A glutamate on a helix of the target, an HPt domain-containing protein, offers its carboxylate to a cluster of hydroxyl groups on the starting nanobody. All structures and binding outcomes described here come from computation, not from measurement.

Target sequence: MSEEFLRVAKKEVSDDISAIGNLLKTCSTDSDVQKTASEIEKHIHKIKGLAPMMGQVEIGEVAALLDTLLKLVVSGRKIDGIYETLCSSFDTMDKKINGLDSDMLSLRSQILQVHKSVLQ

Starting nanobody: QLQLVESGGGLVQAGGSLRLSCTASGFTYAMGWFRQGPGKEREFVASISLSGRKKNYADSVKGRFTISRDNAKNTLYLQMNSLKSEDTAVYYCAALDRVTSSGYRSESDFDYWGKGTRVTVSS

Computed backbone of the complex, before any changes:
């Protein structure tokens, strides 16, 4: 991968993470996420595709889980805990993409446990 | 079989402080503290969600007690400041290993319970 590709990909992933953060500022409950889920899913889907290509495999794996959950929310499913999961995911991915201390493996494990009834 | 073990109880003078701990043997989503004073029914004290973003307090402890958790250690804390004689009770750790739509304020919201740790506040 060229240095230019990696720089552009990192900026695009970082921008999508930031956009998710901004959308979450308009939410405070799982019900609020229902109204915003389509926009959030759009950004998550882009991160799912691009993050692995720039070597952010862990961000990509979390994005894949979130994309599955958000597609269900967009289809009308009520998923208890989705607001807290999205906020925790944003905080952790934001730290990771900026080179700060983060625990992506713990986050992934928490998502799987909290939402096991719909993810498995 | 999620197990919860409380610690940190003891004798303390009114106005003093005490920190309770509760270690869980496995995954918890919601955790909380309940207490039972002499001759009273067990009552809600505080609860916290997995990320800590949702915290609830009984009105009687707001401003004096702080709930927190350390997920790396599977440990729940209750920092109790400005203790009063009416805070004398056995304090129980409670947990739920899944997310629900409940408020996490009622005994029926939690499936797992510790054996309790005794707090005595002397005046």

That glutamate, Glu84, forms hydrogen bonds with the binder's Tyr29, Ser49 and Ser51. Around it, binder Arg53 pairs with target Asp91, while binder Phe27, Leu50 and Val99 rest against target Gln113, Gln110 and Asp80, respectively. Each step is compared with the parent sequence, the best design up to that point.

## Step 1: Leu50Lys

Leu50Lys is predicted to bind worse and is dropped. The leucine lies against target Gln110, whereas the lysine variant cannot be placed reliably on the target. Losing that packing may contribute, but there are no dependable new contacts to judge by.

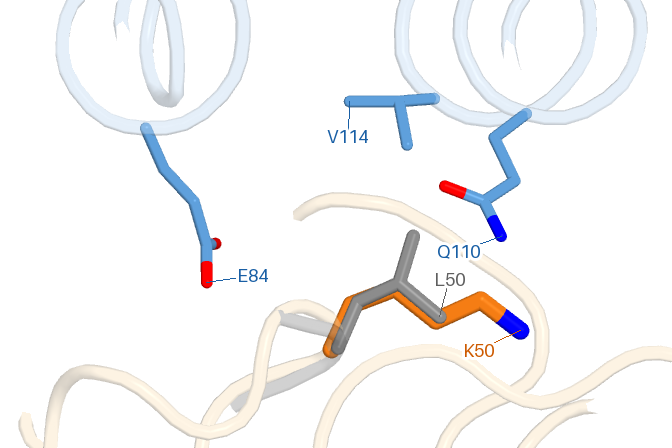
Leu50Lys laid onto the parent's pose, with the old side chain gray, the new one orange, and target Glu84, Gln110 and Val114 blue. Here and below, any dashes link polar atoms that lie close in one sampled model; the text follows the consensus of the predictions, so the two can differ.

## Step 2: Thr100Ser

Thr100Ser is favored by the calculation and enters the parent sequence. Threonine only grazes target Asp80, and serine holds no lasting contact, so the benefit is probably indirect. Binder Phe27 gains packing against target Gln110 and Val114, and binder Val99 against target Gly81. Meanwhile, binder Tyr29 loses its hydrogen bond, and binder Leu50 and Ser51 lose some packing.

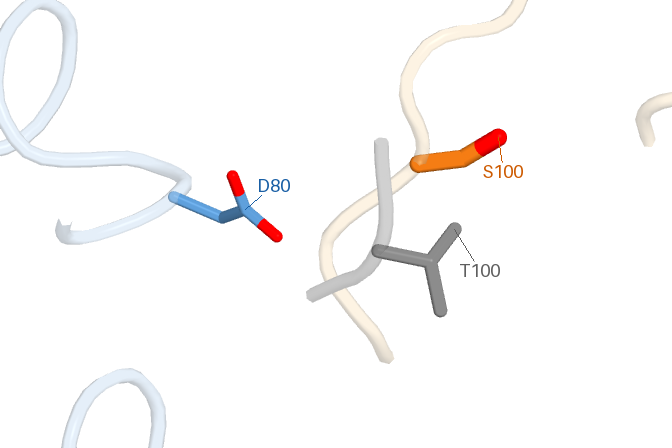
Thr100Ser beside target Asp80.

## Step 3: Ser51Asn

With Ser51Asn, the nanobody is expected to be a much weaker binder, so serine stays. Serine hydrogen-bonds to target Glu84 through both backbone and side chain, and touches target Cys87. The variant has no trustworthy pose; perhaps the longer amide cannot reproduce the hydroxyl's geometry.

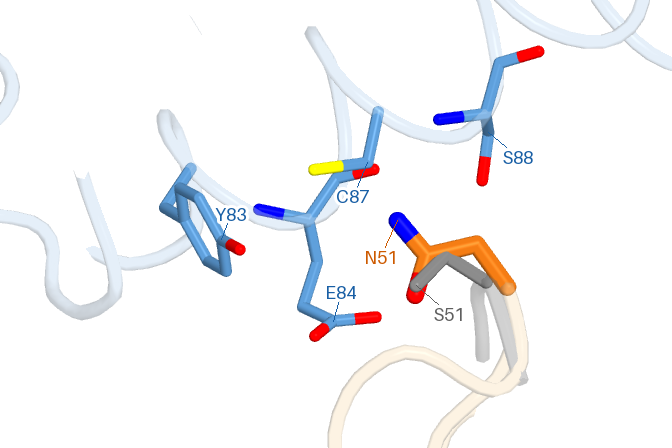
Ser51Asn laid onto the parent's pose, near target Tyr83, Glu84, Cys87 and Ser88.

## Step 4: Ser51Asp

The calculation strongly disfavors Ser51Asp, and it is discarded. Again no reliable pose emerges. Aspartate would put a negative charge where serine donates a hydrogen bond to target Glu84, but neutral asparagine also fares badly, so repulsion is unlikely to be the whole explanation.

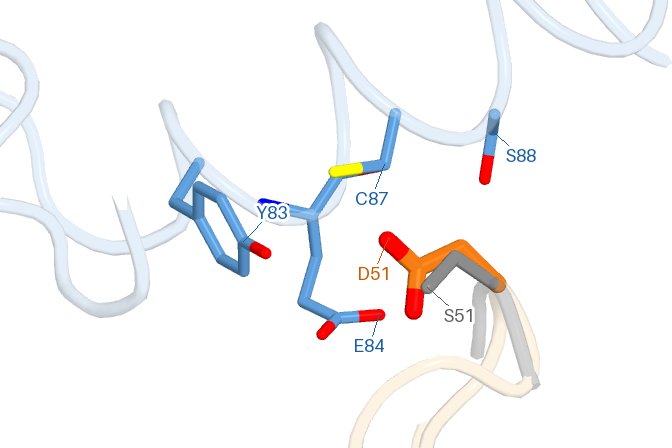
Ser51Asp laid onto the parent's pose, near target Tyr83, Glu84, Cys87 and Ser88.

## Step 5: Leu50Glu

Leu50Glu leaves predicted binding about the same and is not adopted. In this parent sequence the leucine only brushes the target. Glutamate adds a hydrogen bond to target Ser88 and a backbone hydrogen bond to target Glu84, but brings its own charge close to that carboxylate. The gains and the repulsion may cancel.

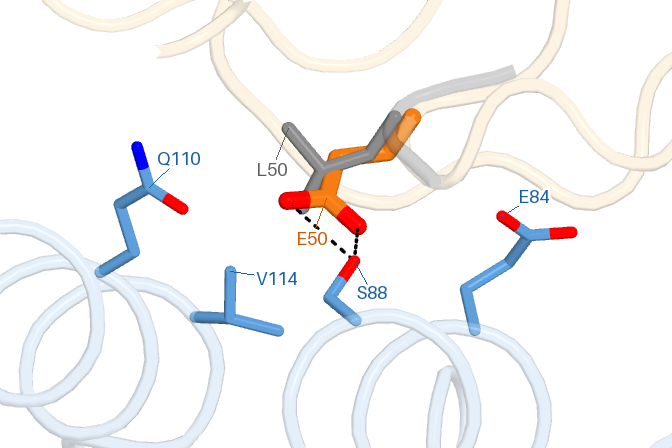
Leu50Glu among target Glu84, Ser88, Gln110 and Val114.

## Step 6: Ser51Tyr and Ser101Asp

Together, Ser51Tyr and Ser101Asp give a design predicted to bind better, and both are carried forward. Tyrosine gives up serine's hydrogen bonds to target Glu84, spreads across target Glu84, Thr85, Ser88 and Gln110, and hydrogen-bonds to Thr85. The pose shifts, bringing binder Tyr29 and the backbone of binder Lys54 into hydrogen bonds with Glu84.

Binder residue 101 has no persistent contact before or after. The broad aromatic ring is thus the likelier contributor, although this step cannot separate the edits.

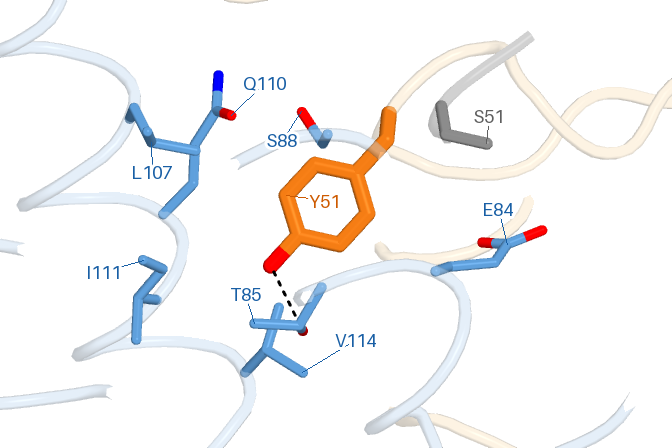
Ser51Tyr with target Glu84, Thr85, Ser88, Gln110 and their neighbors.

## Step 7: Val99Ala

Val99Ala is expected to make a stronger binder and joins the parent sequence. Both side chains sit against Asp80 in a target loop, so the contacts do not explain the gain. A lone methyl group may simply fit there more easily.

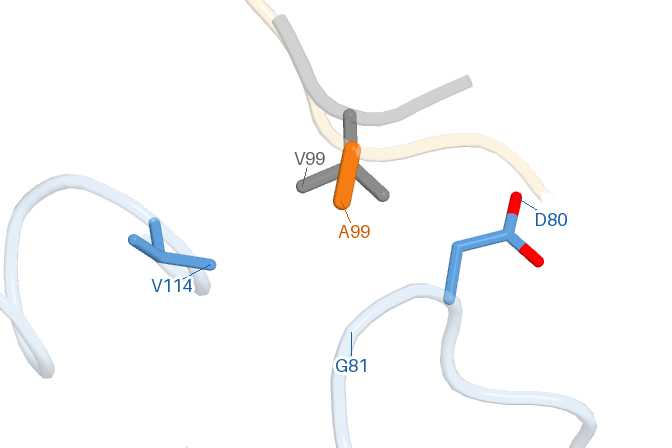
Val99Ala near target Asp80, Gly81 and Val114.

## Step 8: Tyr29Phe

Tyr29Phe is predicted to bind far worse, and tyrosine is retained. The ring still meets target Val114, but the hydrogen bond to target Glu84 disappears. Because the edit removes only the hydroxyl, it is good evidence that this bond to a charged acceptor matters in the model.

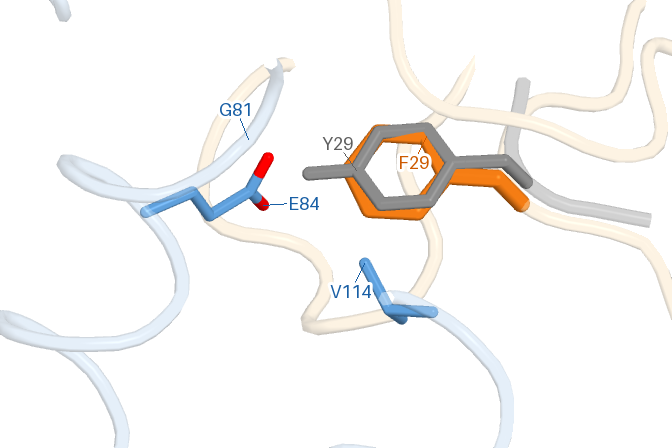
Tyr29Phe near target Gly81, Glu84 and Val114.

## Step 9: Phe27Tyr and Arg53Trp

The pair Phe27Tyr and Arg53Trp is disfavored by the calculation, and neither is kept. Either ring at binder position 27 lies against target Gln113. Tryptophan preserves arginine's packing with target Glu84 and Cys87 but cannot form its salt bridge to target Asp91. That loss is a plausible cause, though the added hydroxyl at 27 could also contribute.

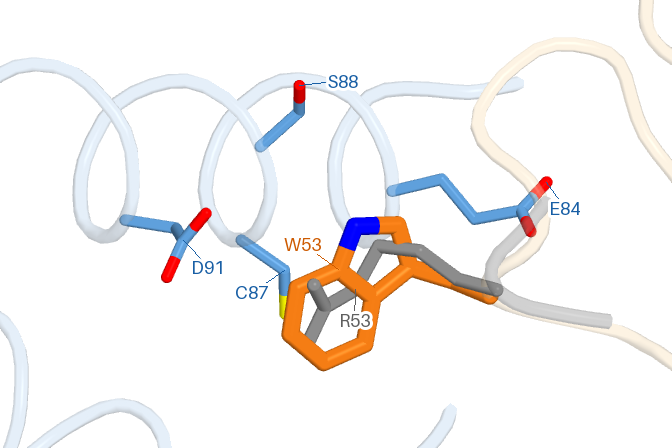
Arg53Trp with target Glu84, Cys87, Ser88 and Asp91.

## Step 10: Arg53Gln

On its own, Arg53Gln yields what is expected to be a weaker binder, so arginine remains. The salt bridge to target Asp91 is gone, and in a shifted pose glutamine hydrogen-bonds to target Asp30 and leans on target Thr29, Tyr83 and Glu84. Binder Tyr51 also loses its bond to target Thr85. This suggests that the charge pair helps hold the nanobody in register.

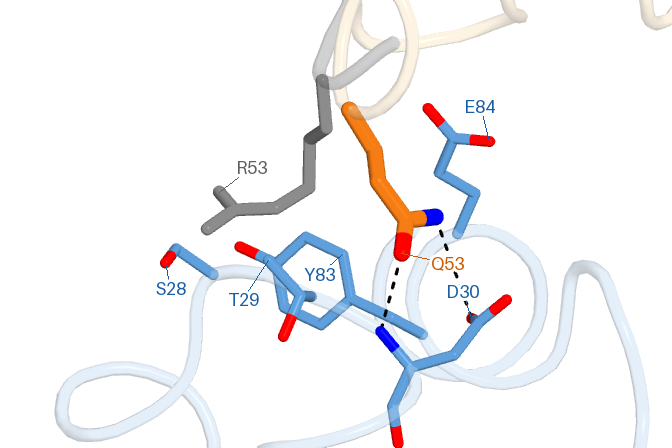
Arg53Gln, with the old binder laid onto the new pose, near target Thr29, Asp30, Tyr83 and Glu84.

## Step 11: Phe27Ser and Arg53His

Combining Phe27Ser with Arg53His is heavily disfavored by the calculation, and the parent sequence stands. Serine loses phenylalanine's contact with target Gln113. Histidine hydrogen-bonds to target Asp91 and the backbone of target Ser88, but makes no salt bridge, and binder Tyr51 parts from target Thr85. Either edit, or both, could be responsible.

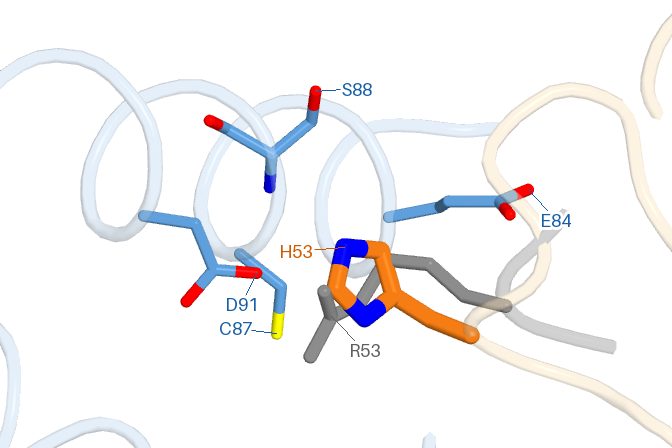
Arg53His with target Glu84, Cys87, Ser88 and Asp91.

## Step 12: Phe27Leu

The Phe27Leu variant is predicted to bind much worse and is set aside. Phenylalanine rests on target Gln113, while with leucine the model settles on no convincing arrangement. Hydrophobicity alone seems insufficient here; the reach or flat face of the ring may be needed.

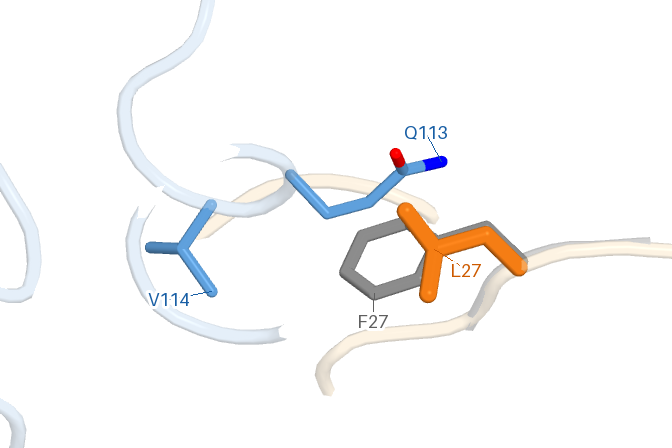
Phe27Leu laid onto the parent's pose, beside target Gln113 and Val114.

## Step 13: Ser100Gly

The calculation is essentially indifferent to Ser100Gly, so the parent sequence keeps serine. That serine just skims target Asp80, and glycine makes no stable contact, consistent with the hydroxyl contributing little directly.

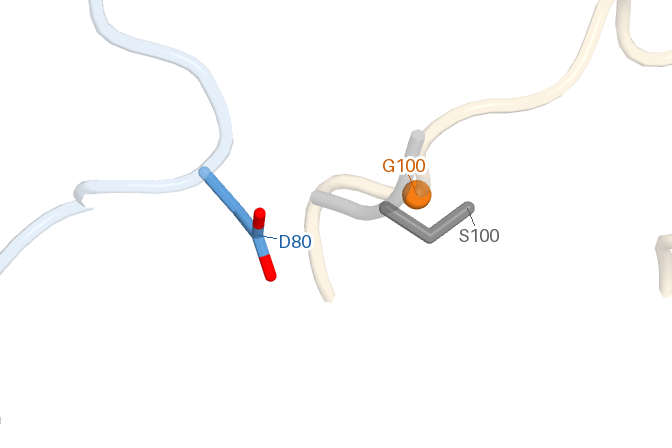
Ser100Gly beside target Asp80.

## Step 14: Ala99Ile

Ala99Ile is expected to produce a far weaker binder and is rejected. Isoleucine keeps the contact with target Asp80 and also reaches target Val114, but binder Ser49 loses its hydrogen bond to target Glu84. The added bulk may buy packing at the expense of the polar center of the interface.

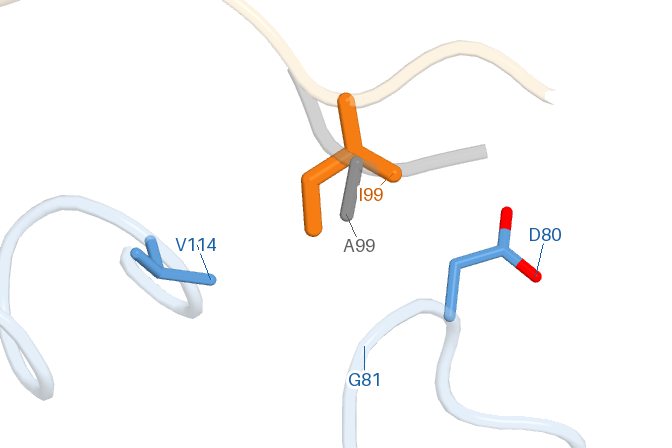
Ala99Ile near target Asp80, Gly81 and Val114.

## Step 15: Tyr51Ser

Tyr51Ser, a return to the starting residue, is predicted to bind far worse, and tyrosine stays. Serine recovers its hydrogen bonds to target Glu84 but abandons target Thr85, Ser88 and Gln110. Since binder Asp101 is present in both designs, this isolates the value of the tyrosine, which probably comes from its wider coverage and its bond to Thr85.

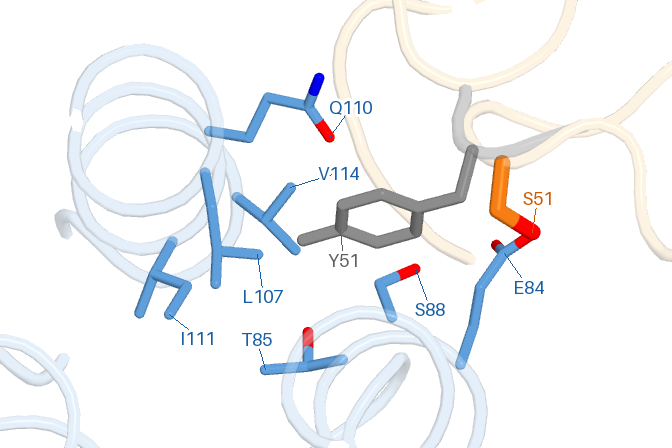
Tyr51Ser with target Glu84, Thr85, Ser88, Gln110 and their neighbors.

## Step 16: Ser100Asn

The calculation favors Ser100Asn, which becomes part of the parent sequence. Asparagine, like serine, makes only glancing contact with target Asp80, so the contacts leave the result unexplained. An effect on the shape of the binder's loop is one possibility.

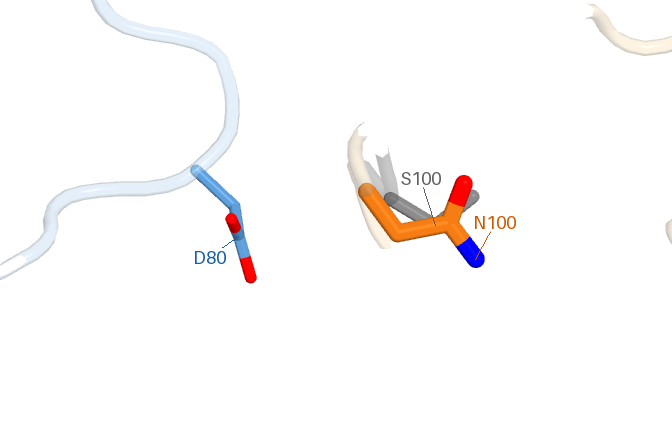
Ser100Asn beside target Asp80.

## Step 17: Ala99Arg

With Ala99Arg, the design is expected to be a much weaker binder, and alanine is kept. Arginine leaves target Asp80 to lie against target Tyr83 and form a salt bridge with target Glu84. The pose moves, binder Tyr29 loses its bond to Glu84, and binder Phe27 leaves target Gln113 and Val114. The new charge pair apparently does not repay what it displaces.

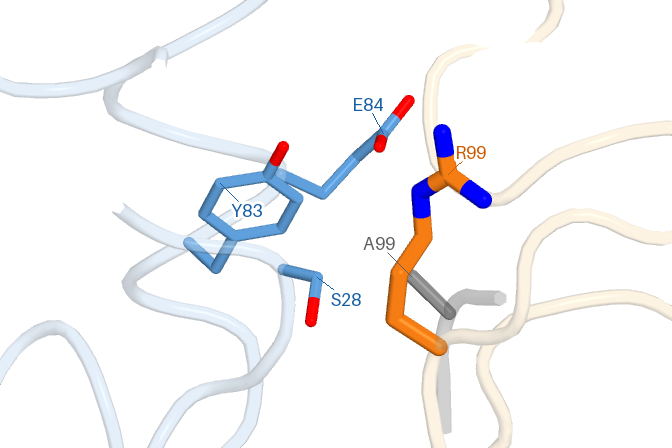
Ala99Arg, with the old binder laid onto the new pose, near target Ser28, Tyr83 and Glu84.

## The resulting design and what the target wants

The best design carries Ser51Tyr, Val99Ala, Thr100Asn and Ser101Asp. It is predicted to bind far better than the starting nanobody, and its interface is modelled with confidence.

Final nanobody: QLQLVESGGGLVQAGGSLRLSCTASGFTYAMGWFRQGPGKEREFVASISLYGRKKNYADSVKGRFTISRDNAKNTLYLQMNSLKSEDTAVYYCAALDRANDSGYRSESDFDYWGKGTRVTVSS

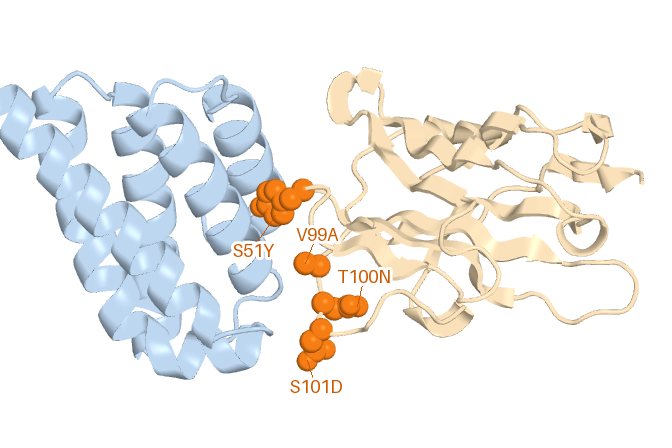
The final complex, with the target pale blue, the binder pale orange, and side chains that differ from the start as orange spheres.

The predictions favor a binder that surrounds target Glu84 with neutral hydrogen-bond donors, here Tyr29, Ser49 and the backbone of Lys54. They prefer tyrosine at binder position 51, spanning target Thr85, Ser88 and Gln110, and phenylalanine at 27, against target Gln113 and Val114. Binder position 53 does best with arginine, paired with target Asp91, and position 99 with a small alanine beside target Asp80.

The evidence is thinner elsewhere. Binder Leu50 meets target Gln110, though glutamate is tolerated there in an earlier parent sequence. Asparagine is preferred at 100 without a clear structural reason. Binder Asp101 forms a salt bridge with target Lys78 in the final model but is never tested alone.

On the binder, the calculations argue against removing the Tyr29 hydroxyl, the Phe27 ring or the Arg53 charge, and against lysine at 50, small polar residues at 51 and bulky ones at 99. An added contact is a poor trade in these predictions when it costs the hydrogen bonds around target Glu84 and comes from enlarging position 99.